The target is a molybdenum-pterin binding protein from Oleidesulfovibrio, possibly a single domain of it: METSARNTFSGTVTAVTSSAVQSEVVITTASGNQIVTTITNNSRDRLGIAVGKKATALVKAPFVMLEKAAEPSPTSARNAFAGTVTGTIADEVVTEVNGTLQDGTPVCAVITTASAKKLGVEKGAKFIFFFKAPSPILVMD

The starting design is a 94-residue minibinder: DDFRILQLRVRRDRRPSVVARARRKSDGYNYVLVVTRRGDEDTALLMRVKKDGDQDVVFVAAARKGGRWTASYYVDDKLKRNADKLSDRVVRYL

The two are predicted to dock like this:
Amino acid sequence: METSARNTFSGTVTAVTSSAVQSEVVITTASGNQIVTTITNNSRDRLGIAVGKKATALVKAPFVMLEKAAEPSPTSARNAFAGTVTGTIADEVVTEVNGTLQDGTPVCAVITTASAKKLGVEKGAKFIFFFKAPSPILVMD
Amino acid sequence: DDFRILQLRVRRDRRPSVVARARRKSDGYNYVLVVTRRGDEDTALLMRVKKDGDQDVVFVAAARKGGRWTASYYVDDKLKRNADKLSDRVVRYL
């Protein structure tokens, strides 16, 4: 599947927890990473989401945030992964940050160039890549 | 023991879970086991990792806290016995 989303996390649905209007879905990748996403119950039903189904979480690069830390700070974001910057592509306004998570999974963030400079984003630098549970879009096989 | 644990990761938020990456001696494949706790019930889901990185579910089980695993799906008896043992080892981290 080709999309404009720069981040793709494929795996198996390993948990579904539902409230009256929303469902929290956990996808576990082959490397053991867990992606937590929140969808409406209508989307859960329309997509046939159930434990054991294969699913892919798509995350657009601008939804991925960076924190300069060894471990995630307490935030409301449910998805946080340690990684290393492998390269950047920048203009005066925005910087595309390409990285690799600890398991080798590629990750891409798009942040302001001012933030990239302030945080010291450069090849080899270590960051926490994080995003909120509502950010992913789920695609079923 | 047929499974050698390579890595464990624990999540202790509202839905406690443990993810174990393991290597199975008898077939040489990597596996991912997820044990999730909801109230008094634990669930175990074991996936085999194929060469292309795709996953197959090979074992699904549940247990009351402190109880034995009851499998609702498994591909063969040898895998089930060893998956029960692996699940017992992993659930201790919850």
């Amino acid at each position: 599947m080709e999309t404009s989303a720069r981040n793709t996390f494929s795996g198996t649905v390993t948990a579904v927890t539902s409230s009256a209007v929303q469902s929290e879905v956990v996808i576990t990748t082959a490397s053991g990473n867990q992606i937590v996403t929140t969808i409406t119950n209508n989307s859960r039903d329309r997509l046939g989401i159930a434990v054991g189904k294969k699913a892919t979480a798509l995350v657009k690069a601008p939804f991925v945030m960076l924190e300069k830390a060894a471990e995630p700070s307490p935030t409301s974001a449910r998805n946080a992964f340690a990684g290393t910057v492998t390269g950047t592509i920048a203009d005066e306004v925005v910087t595309e940050v390409n990285g690799t998570l600890q398991d080798g999974t590629p990750v891409c963030a798009v942040i302001t160039t001012a933030s990239a400079k302030k945080l010291g984003v450069e090849k080899g630098a270590k960051f926490i890549f994080f995003f909120k549970a509502p950010s992913p879009i789920l695609v079923m096989d | 023991d047929d499974f050698r644990i390579l890595q464990l990761r624990v999540r202790r938020d509202r839905r406690p879970s443990v993810v174990a990456r393991a290597r199975r001696k008898s077939d040489g494949y990597n596996y991912v086991l997820v044990v999730t706790r909801r109230g008094d019930e634990d669930t175990a889901l074991l996936m085999r990792v194929k060469k292309d990185g795709d996953q197959d579910v090979v074992f699904v089980a549940a247990a009351r806290k402190g109880g034995r695993w009851t499998a609702s799906y498994y591909v063969d008896d040898k895998l089930k016995r060893n998956a029960d043992k692996l699940s017992d080892r992993v659930v201790r981290y919850l």

The site lies mostly on the target's strands, where Thr12, Thr14 and Thr28 join the small loop residues Ala30 and Val51 in a largely uncharged surface. The target's Glu24, Lys54 and Arg78 add charge. The binder meets this site with five strands and a loop. All structures and outcomes here are computer predictions, not measurements. Each variant is compared with the baseline, the best design up to that point.

## Val32Leu

Q: What does Val32Leu do in the binder's third strand?

A: It is expected to make little difference. Leucine rests on the target's Ala30 just as valine does, so the extra carbon seems tolerated but unrewarded. Val32 stays.

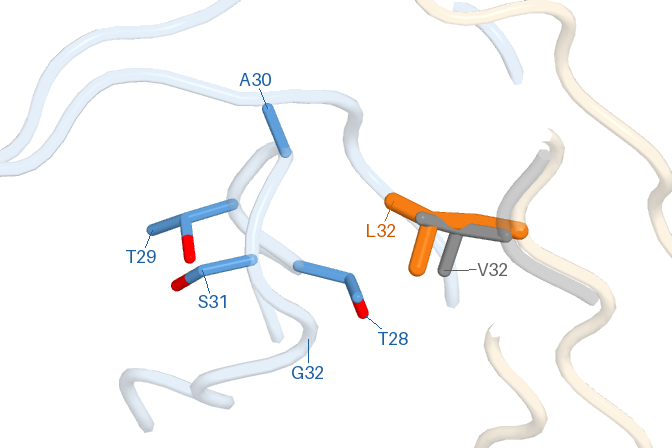
Val32Leu near the target's Ala30 and Ser31, with the old side chain gray, the new one orange and target residues blue. Only one of the repeated predictions is pictured each time, with dashes for its possible hydrogen bonds; the description keeps to bonds found in a majority of the models.

## Arg38Gln/Glu41Lys

Q: How does Arg38Gln/Glu41Lys fare in the third and fourth strands?

A: The pair is expected to help, and both mutations enter the baseline. Arg38 only grazes the target's Val16, while Gln38 and both residues at position 41 have no lasting target contact. The contacts leave the gain unexplained, and neither mutation can be credited alone.

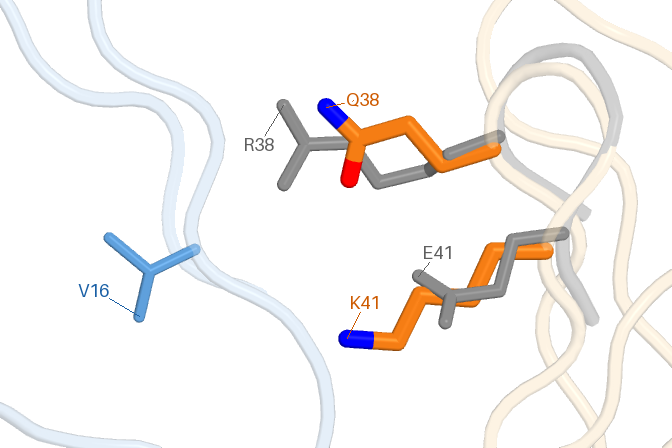
Arg38Gln/Glu41Lys, shown with the target's Val16.

## Asp54Gln/Gln55Ile

Q: What follows from Asp54Gln/Gln55Ile in the fifth strand?

A: This variant is expected to hurt. The binder's Asp54 gives up a salt bridge to the target's Lys54. Ile55 lies against the target's Gly11 and Ala30, but its hydrocarbon side chain cannot reproduce glutamine's hydrogen bonds to Thr12 and the backbone of Thr12 and Thr29. Either change could be responsible.

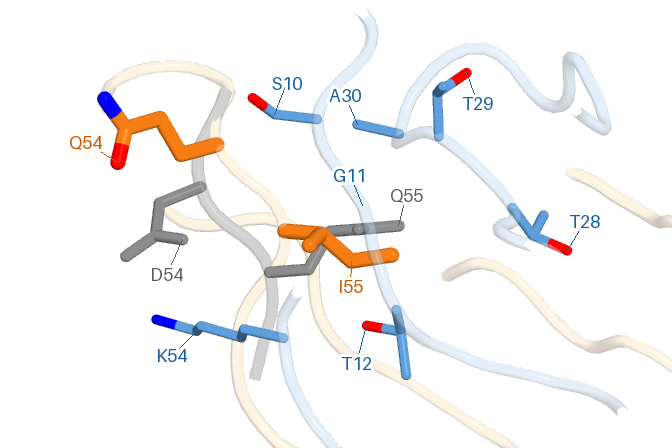
Asp54Gln/Gln55Ile beside the target's Thr12, Ala30 and Lys54.

## Met47Phe

Q: What happens with Met47Phe in the fourth strand?

A: It is expected to hurt badly. Methionine lies across the target's Thr12 and Thr14, whereas the variant cannot be placed reliably on the target. A rigid ring may not fit where a slim, flexible chain does.

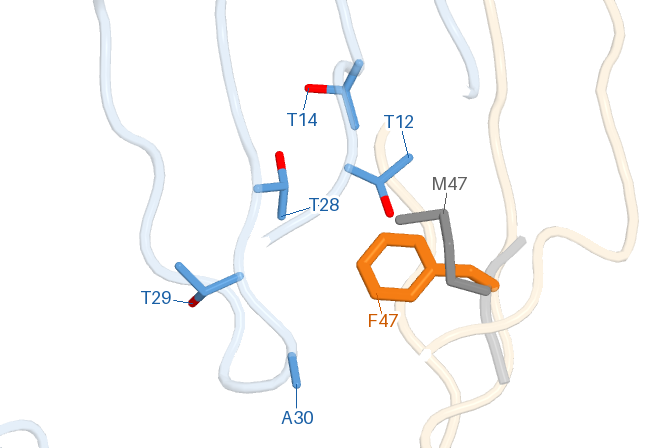
Met47Phe with the target's Thr12, Thr14 and Thr28.

## Gln55Ser

Q: How does Gln55Ser compare with the baseline?

A: No real change is expected, and Gln55 remains. Glutamine's bonds around the target's Thr12 and Thr29 disappear, as does its contact with Ala30, while Ser55 forms a backbone hydrogen bond with the target's Lys54. Glutamine's particular network therefore looks replaceable.

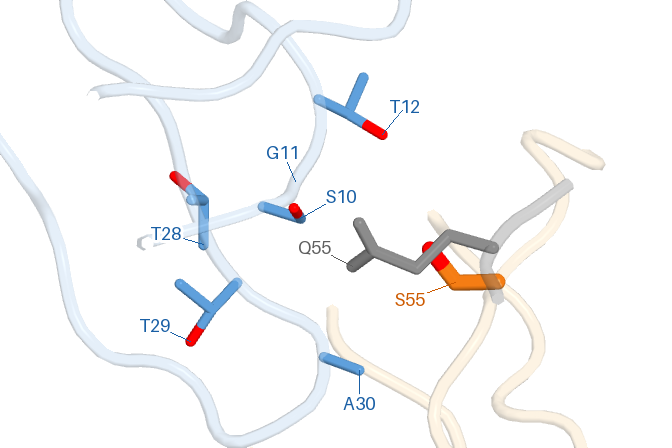
Gln55Ser near the target's Thr12, Thr29 and Ala30.

## Met47Leu/Val57Phe

Q: What does Met47Leu/Val57Phe do across the fourth and fifth strands?

A: Together they are expected to hurt. Leu47 keeps the target's Thr12 but loses Thr14. Phe57 spreads from the target's Gly52 onto Thr12 and Val51, and the binder's Leu45 loses Val51. The ring may crowd its neighbours, though the two mutations cannot be separated.

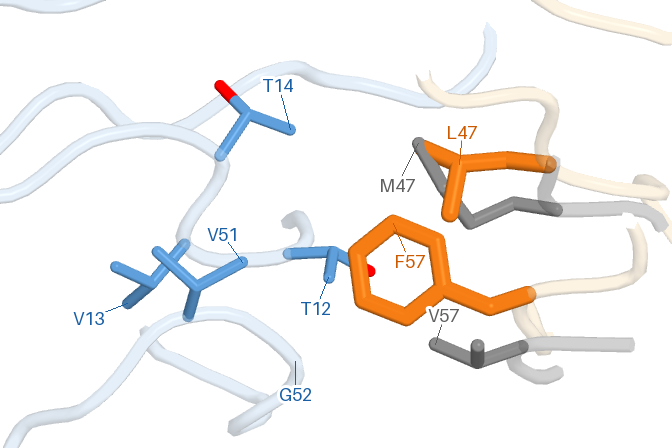
Met47Leu/Val57Phe against the target's Thr12, Thr14, Val51 and Gly52.

## Gln55Pro

Q: What is the effect of Gln55Pro?

A: The mutation is expected to hurt severely, leaving no dependable model of the complex. Since serine is tolerated, losing glutamine's contacts is probably not the whole cause. Proline lacks a backbone NH and restricts the chain's shape, which may disrupt the fifth strand.

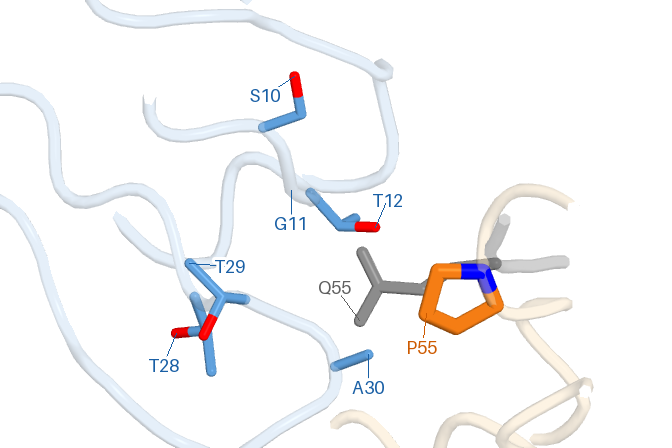
Gln55Pro beside the target's Gly11, Thr12 and Ala30.

## Gln55Glu

Q: And Gln55Glu, which keeps the shape and adds a charge?

A: This is expected to hurt. Like serine, glutamate trades the contacts at the target's Thr12, Thr29 and Ala30 for a backbone bond with its Lys54. The different outcome may reflect the cost of placing a negative charge near backbone carbonyl oxygens.

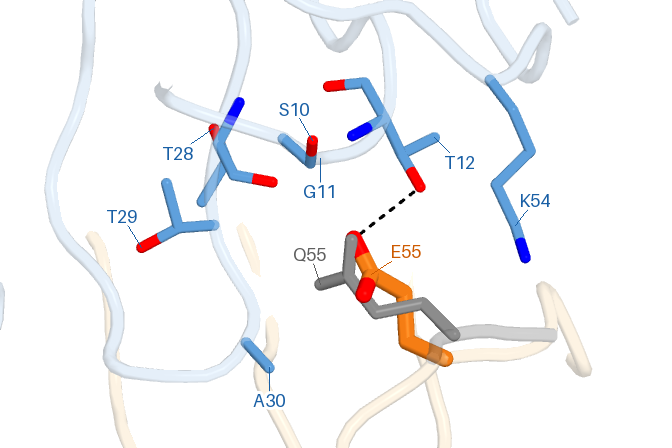
Gln55Glu with the target's Thr12, Thr29, Ala30 and Lys54.

## Arg21Tyr

Q: How does Arg21Tyr fare in the second strand?

A: It is expected to hurt. Both side chains lean on the target's Ser31, so the contacts offer no clear reason.

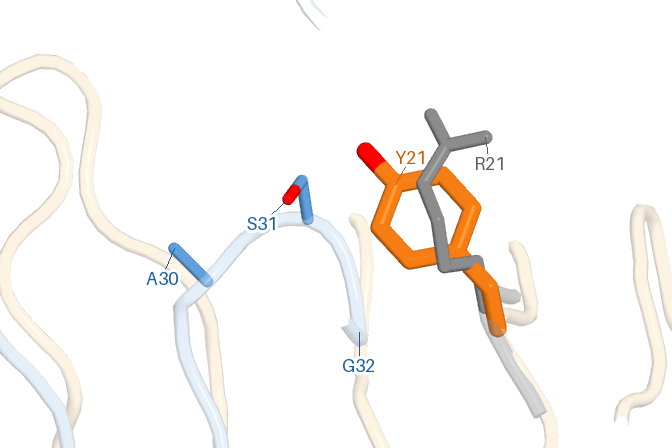
Arg21Tyr next to the target's Ser31.

## Arg15Ile/Asp54Arg

Q: What comes of Arg15Ile/Asp54Arg, in the loop and fifth strand?

A: The combination is expected to hurt greatly, and its placement on the target becomes uncertain. Isoleucine cannot make Arg15's hydrogen bond to the target's Thr17, and Arg54 puts a positive charge where aspartate pairs with the target's Lys54. Their separate effects are unknown.

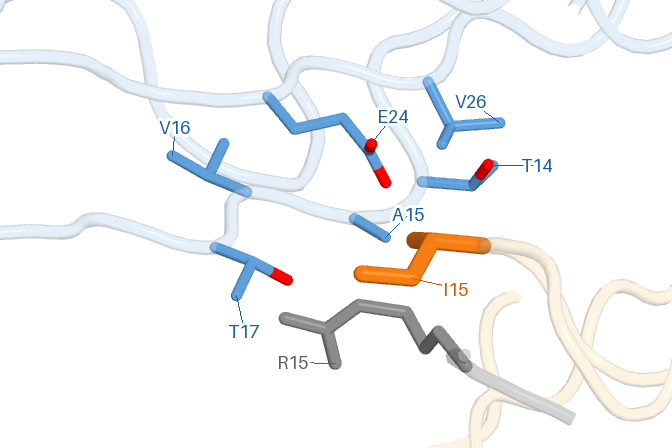
Arg15Ile, with the variant laid onto the earlier design's pose, near the target's Ala15, Thr17 and Glu24.

## Val60Arg

Q: What does Val60Arg do farther along the fifth strand?

A: It is expected to help, and it is carried forward. Valine makes no stable target contact, while arginine just brushes the target's Val51. The binder's Gln55 also loses a bond to the target's Thr12 backbone. Arginine's reach may matter, but such light contact explains little.

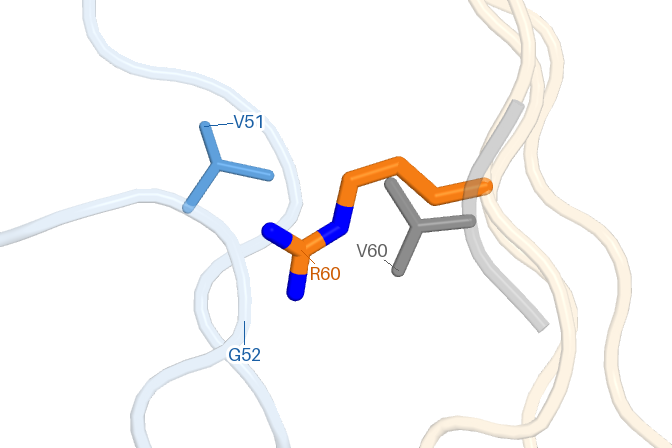
Val60Arg near the target's Val51 and Gly52.

## Asp54Glu

Q: What changes with Asp54Glu?

A: The expected effect is neutral. Glutamate is one carbon longer and keeps the salt bridge to the target's Lys54, whose flexible side chain can presumably meet either acid. The baseline keeps aspartate.

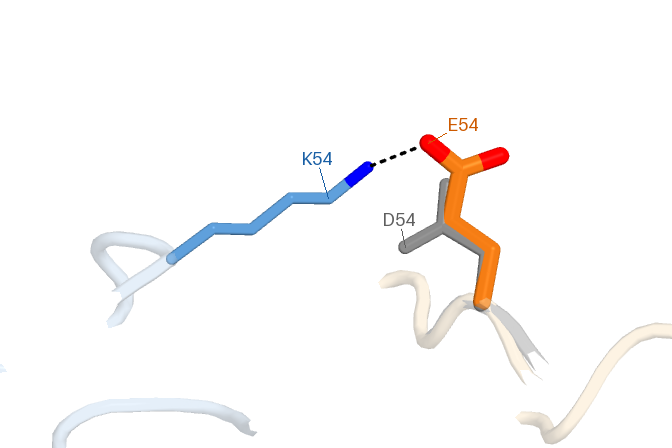
Asp54Glu facing the target's Lys54.

## Met47Gln

Q: How does the binder respond to Met47Gln?

A: This mutation is expected to hurt a great deal. Gln47 still touches the target's Thr12 and adds a hydrogen bond to it, but the binder's Gln55 loses its own bond to that residue, and Leu45 loses the target's Thr14. A polar amide seems a poor substitute for methionine's nonpolar end.

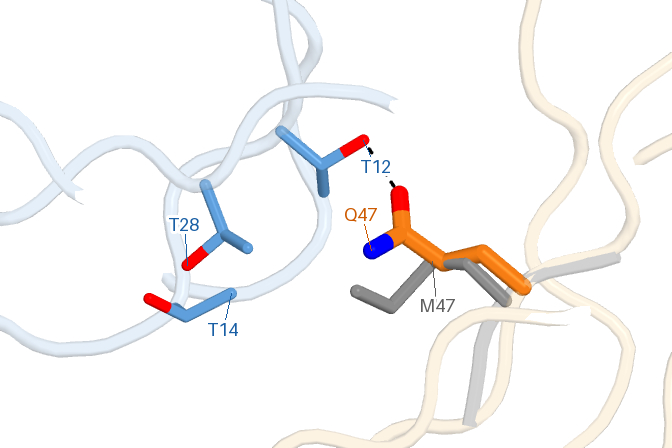
Met47Gln against the target's Thr12, Thr14 and Thr28.

## Arg11Thr

Q: What does Arg11Thr do in the first strand?

A: It is expected to leave things much as they are, so Arg11 stays. Arginine bonds to the backbone of the target's Arg78 but sits near its like charge, while threonine merely skims the target's Gln34. Losing an attraction and a repulsion together may cancel out.

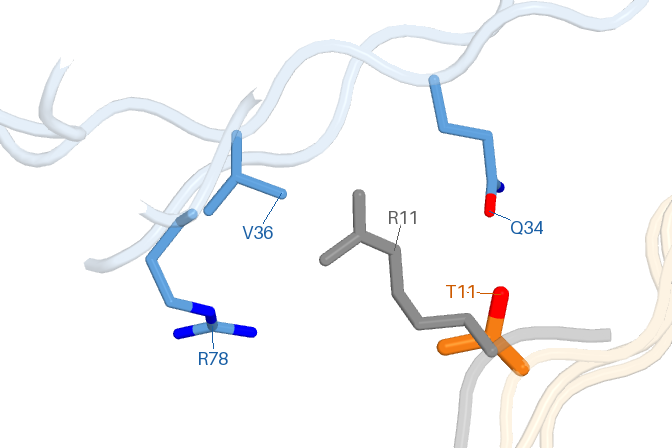
Arg11Thr near the target's Gln34 and Arg78.

## Asp54Phe/Asp56Arg

Q: What is the result of Asp54Phe/Asp56Arg?

A: The pair is expected to hurt heavily. Phe54 rests against the target's Lys54 without a salt bridge, and Arg56 loses aspartate's faint contact with that lysine. Removing both nearby acids may be costly, although the ring could also be at fault.

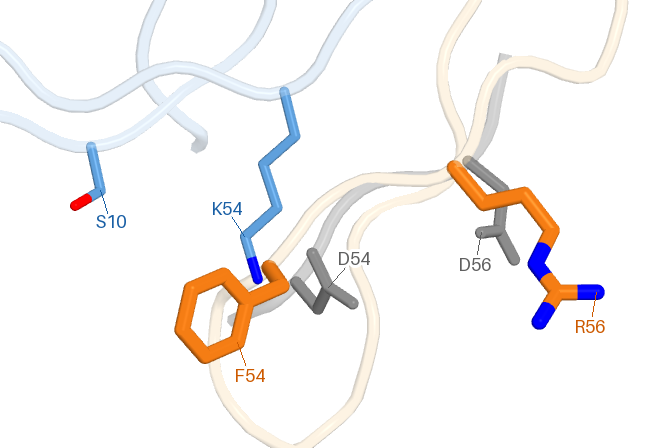
Asp54Phe/Asp56Arg with the target's Ser10 and Lys54.

## Arg15Pro

Q: How does Arg15Pro fare in the binder's loop?

A: It is expected to help and joins the baseline. Proline keeps the contact with the target's Ala15 but gives up Thr17. The binder's Arg14 gains a backbone hydrogen bond with the target's Arg78, and Gln38 gains one to the backbone of the target's Val16. Proline may steady the loop and leave room for these bonds.

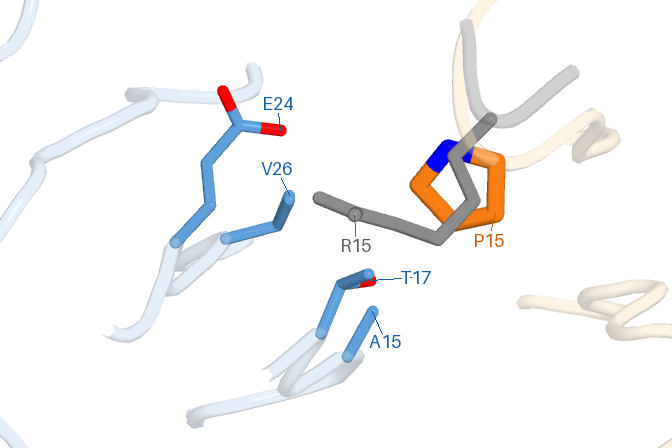
Arg15Pro beside the target's Ala15, Thr17 and Glu24.

## Leu45Phe

Q: What happens with Leu45Phe in the fourth strand?

A: The variant is expected to hurt. Leucine spans the target's Thr14 and Val51. Phenylalanine keeps Val51 but leaves Thr14 for Gly52, which the binder's Val57 no longer touches. The ring appears to displace existing packing.

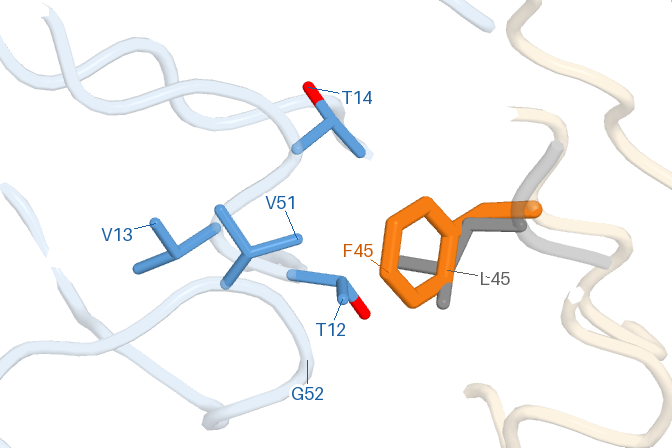
Leu45Phe near the target's Thr14, Val51 and Gly52.

## Ser17Ala/Arg60Glu

Q: What does Ser17Ala/Arg60Glu do in the second and fifth strands?

A: These mutations are expected to hurt. Position 17 hardly touches the target's Gln34 either way. In this baseline Arg60 donates a hydrogen bond to the target's Val51 backbone, which glutamate cannot do. That loss is a plausible cause, though it is not tested alone.

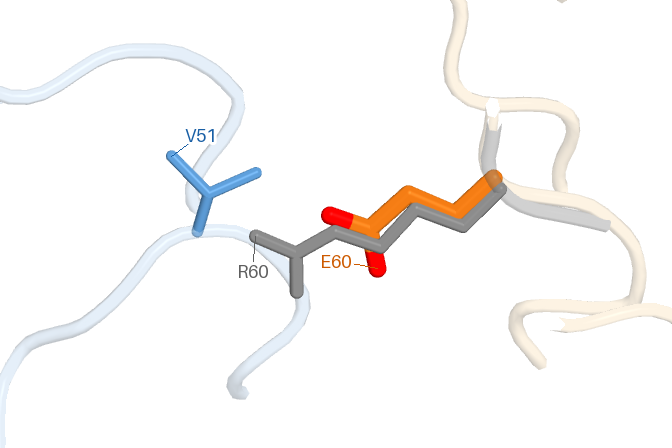
Arg60Glu next to the target's Val51.

## Asp54Lys

Q: What does the charge reversal Asp54Lys do?

A: Little change is expected, and aspartate is retained. The salt bridge to the target's Lys54 vanishes, and the new lysine finds no regular partner. The bridge thus seems dispensable, so its loss alone probably does not explain the earlier double mutants involving position 54.

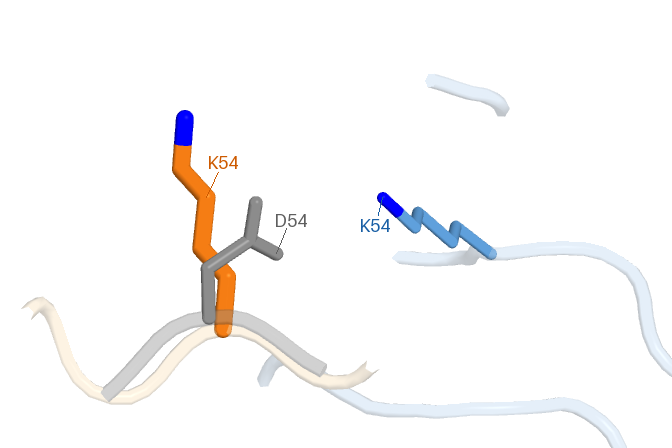
Asp54Lys with the target's Lys54.

## The resulting design

The best design carries Arg15Pro/Arg38Gln/Glu41Lys/Val60Arg. Its interface is modelled with confidence, and it is predicted to bind far better than the starting design.

Its sequence is: DDFRILQLRVRRDRPPSVVARARRKSDGYNYVLVVTRQGDKDTALLMRVKKDGDQDVVFRAAARKGGRWTASYYVDDKLKRNADKLSDRVVRYL

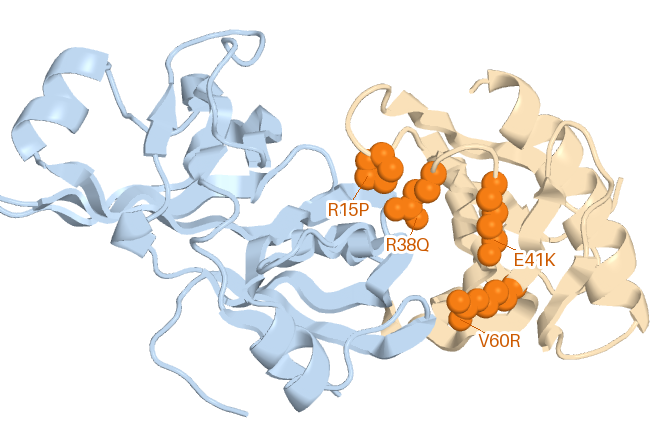
The whole final complex, with the target pale blue, the binder pale orange and side chains that differ from the start as orange spheres.

## What this target wants

The predictions favor moderately sized nonpolar side chains over the target's Thr12, Thr14 and Val51. The binder's Met47 and Leu45 appear central: phenylalanine is disfavored at both, as is glutamine at 47. The binder's Val34, Val49 and Val57 extend this packing, and position 32 accepts valine or leucine against the target's Ala30.

Around that patch, the predictions favor proline at binder position 15 against the target's Ala15, arginine at 60 near the target's Val51 backbone, and arginine over tyrosine at 21. Gln38 and Lys41 are favored as a pair, with Gln38 finally bonding to the target's Thr17 and Val16 backbone. Binder position 55 suits a neutral polar residue, glutamine or serine, and disfavors glutamate and proline. Position 54 tolerates either charge, but the predictions argue against combining phenylalanine there with arginine at 56.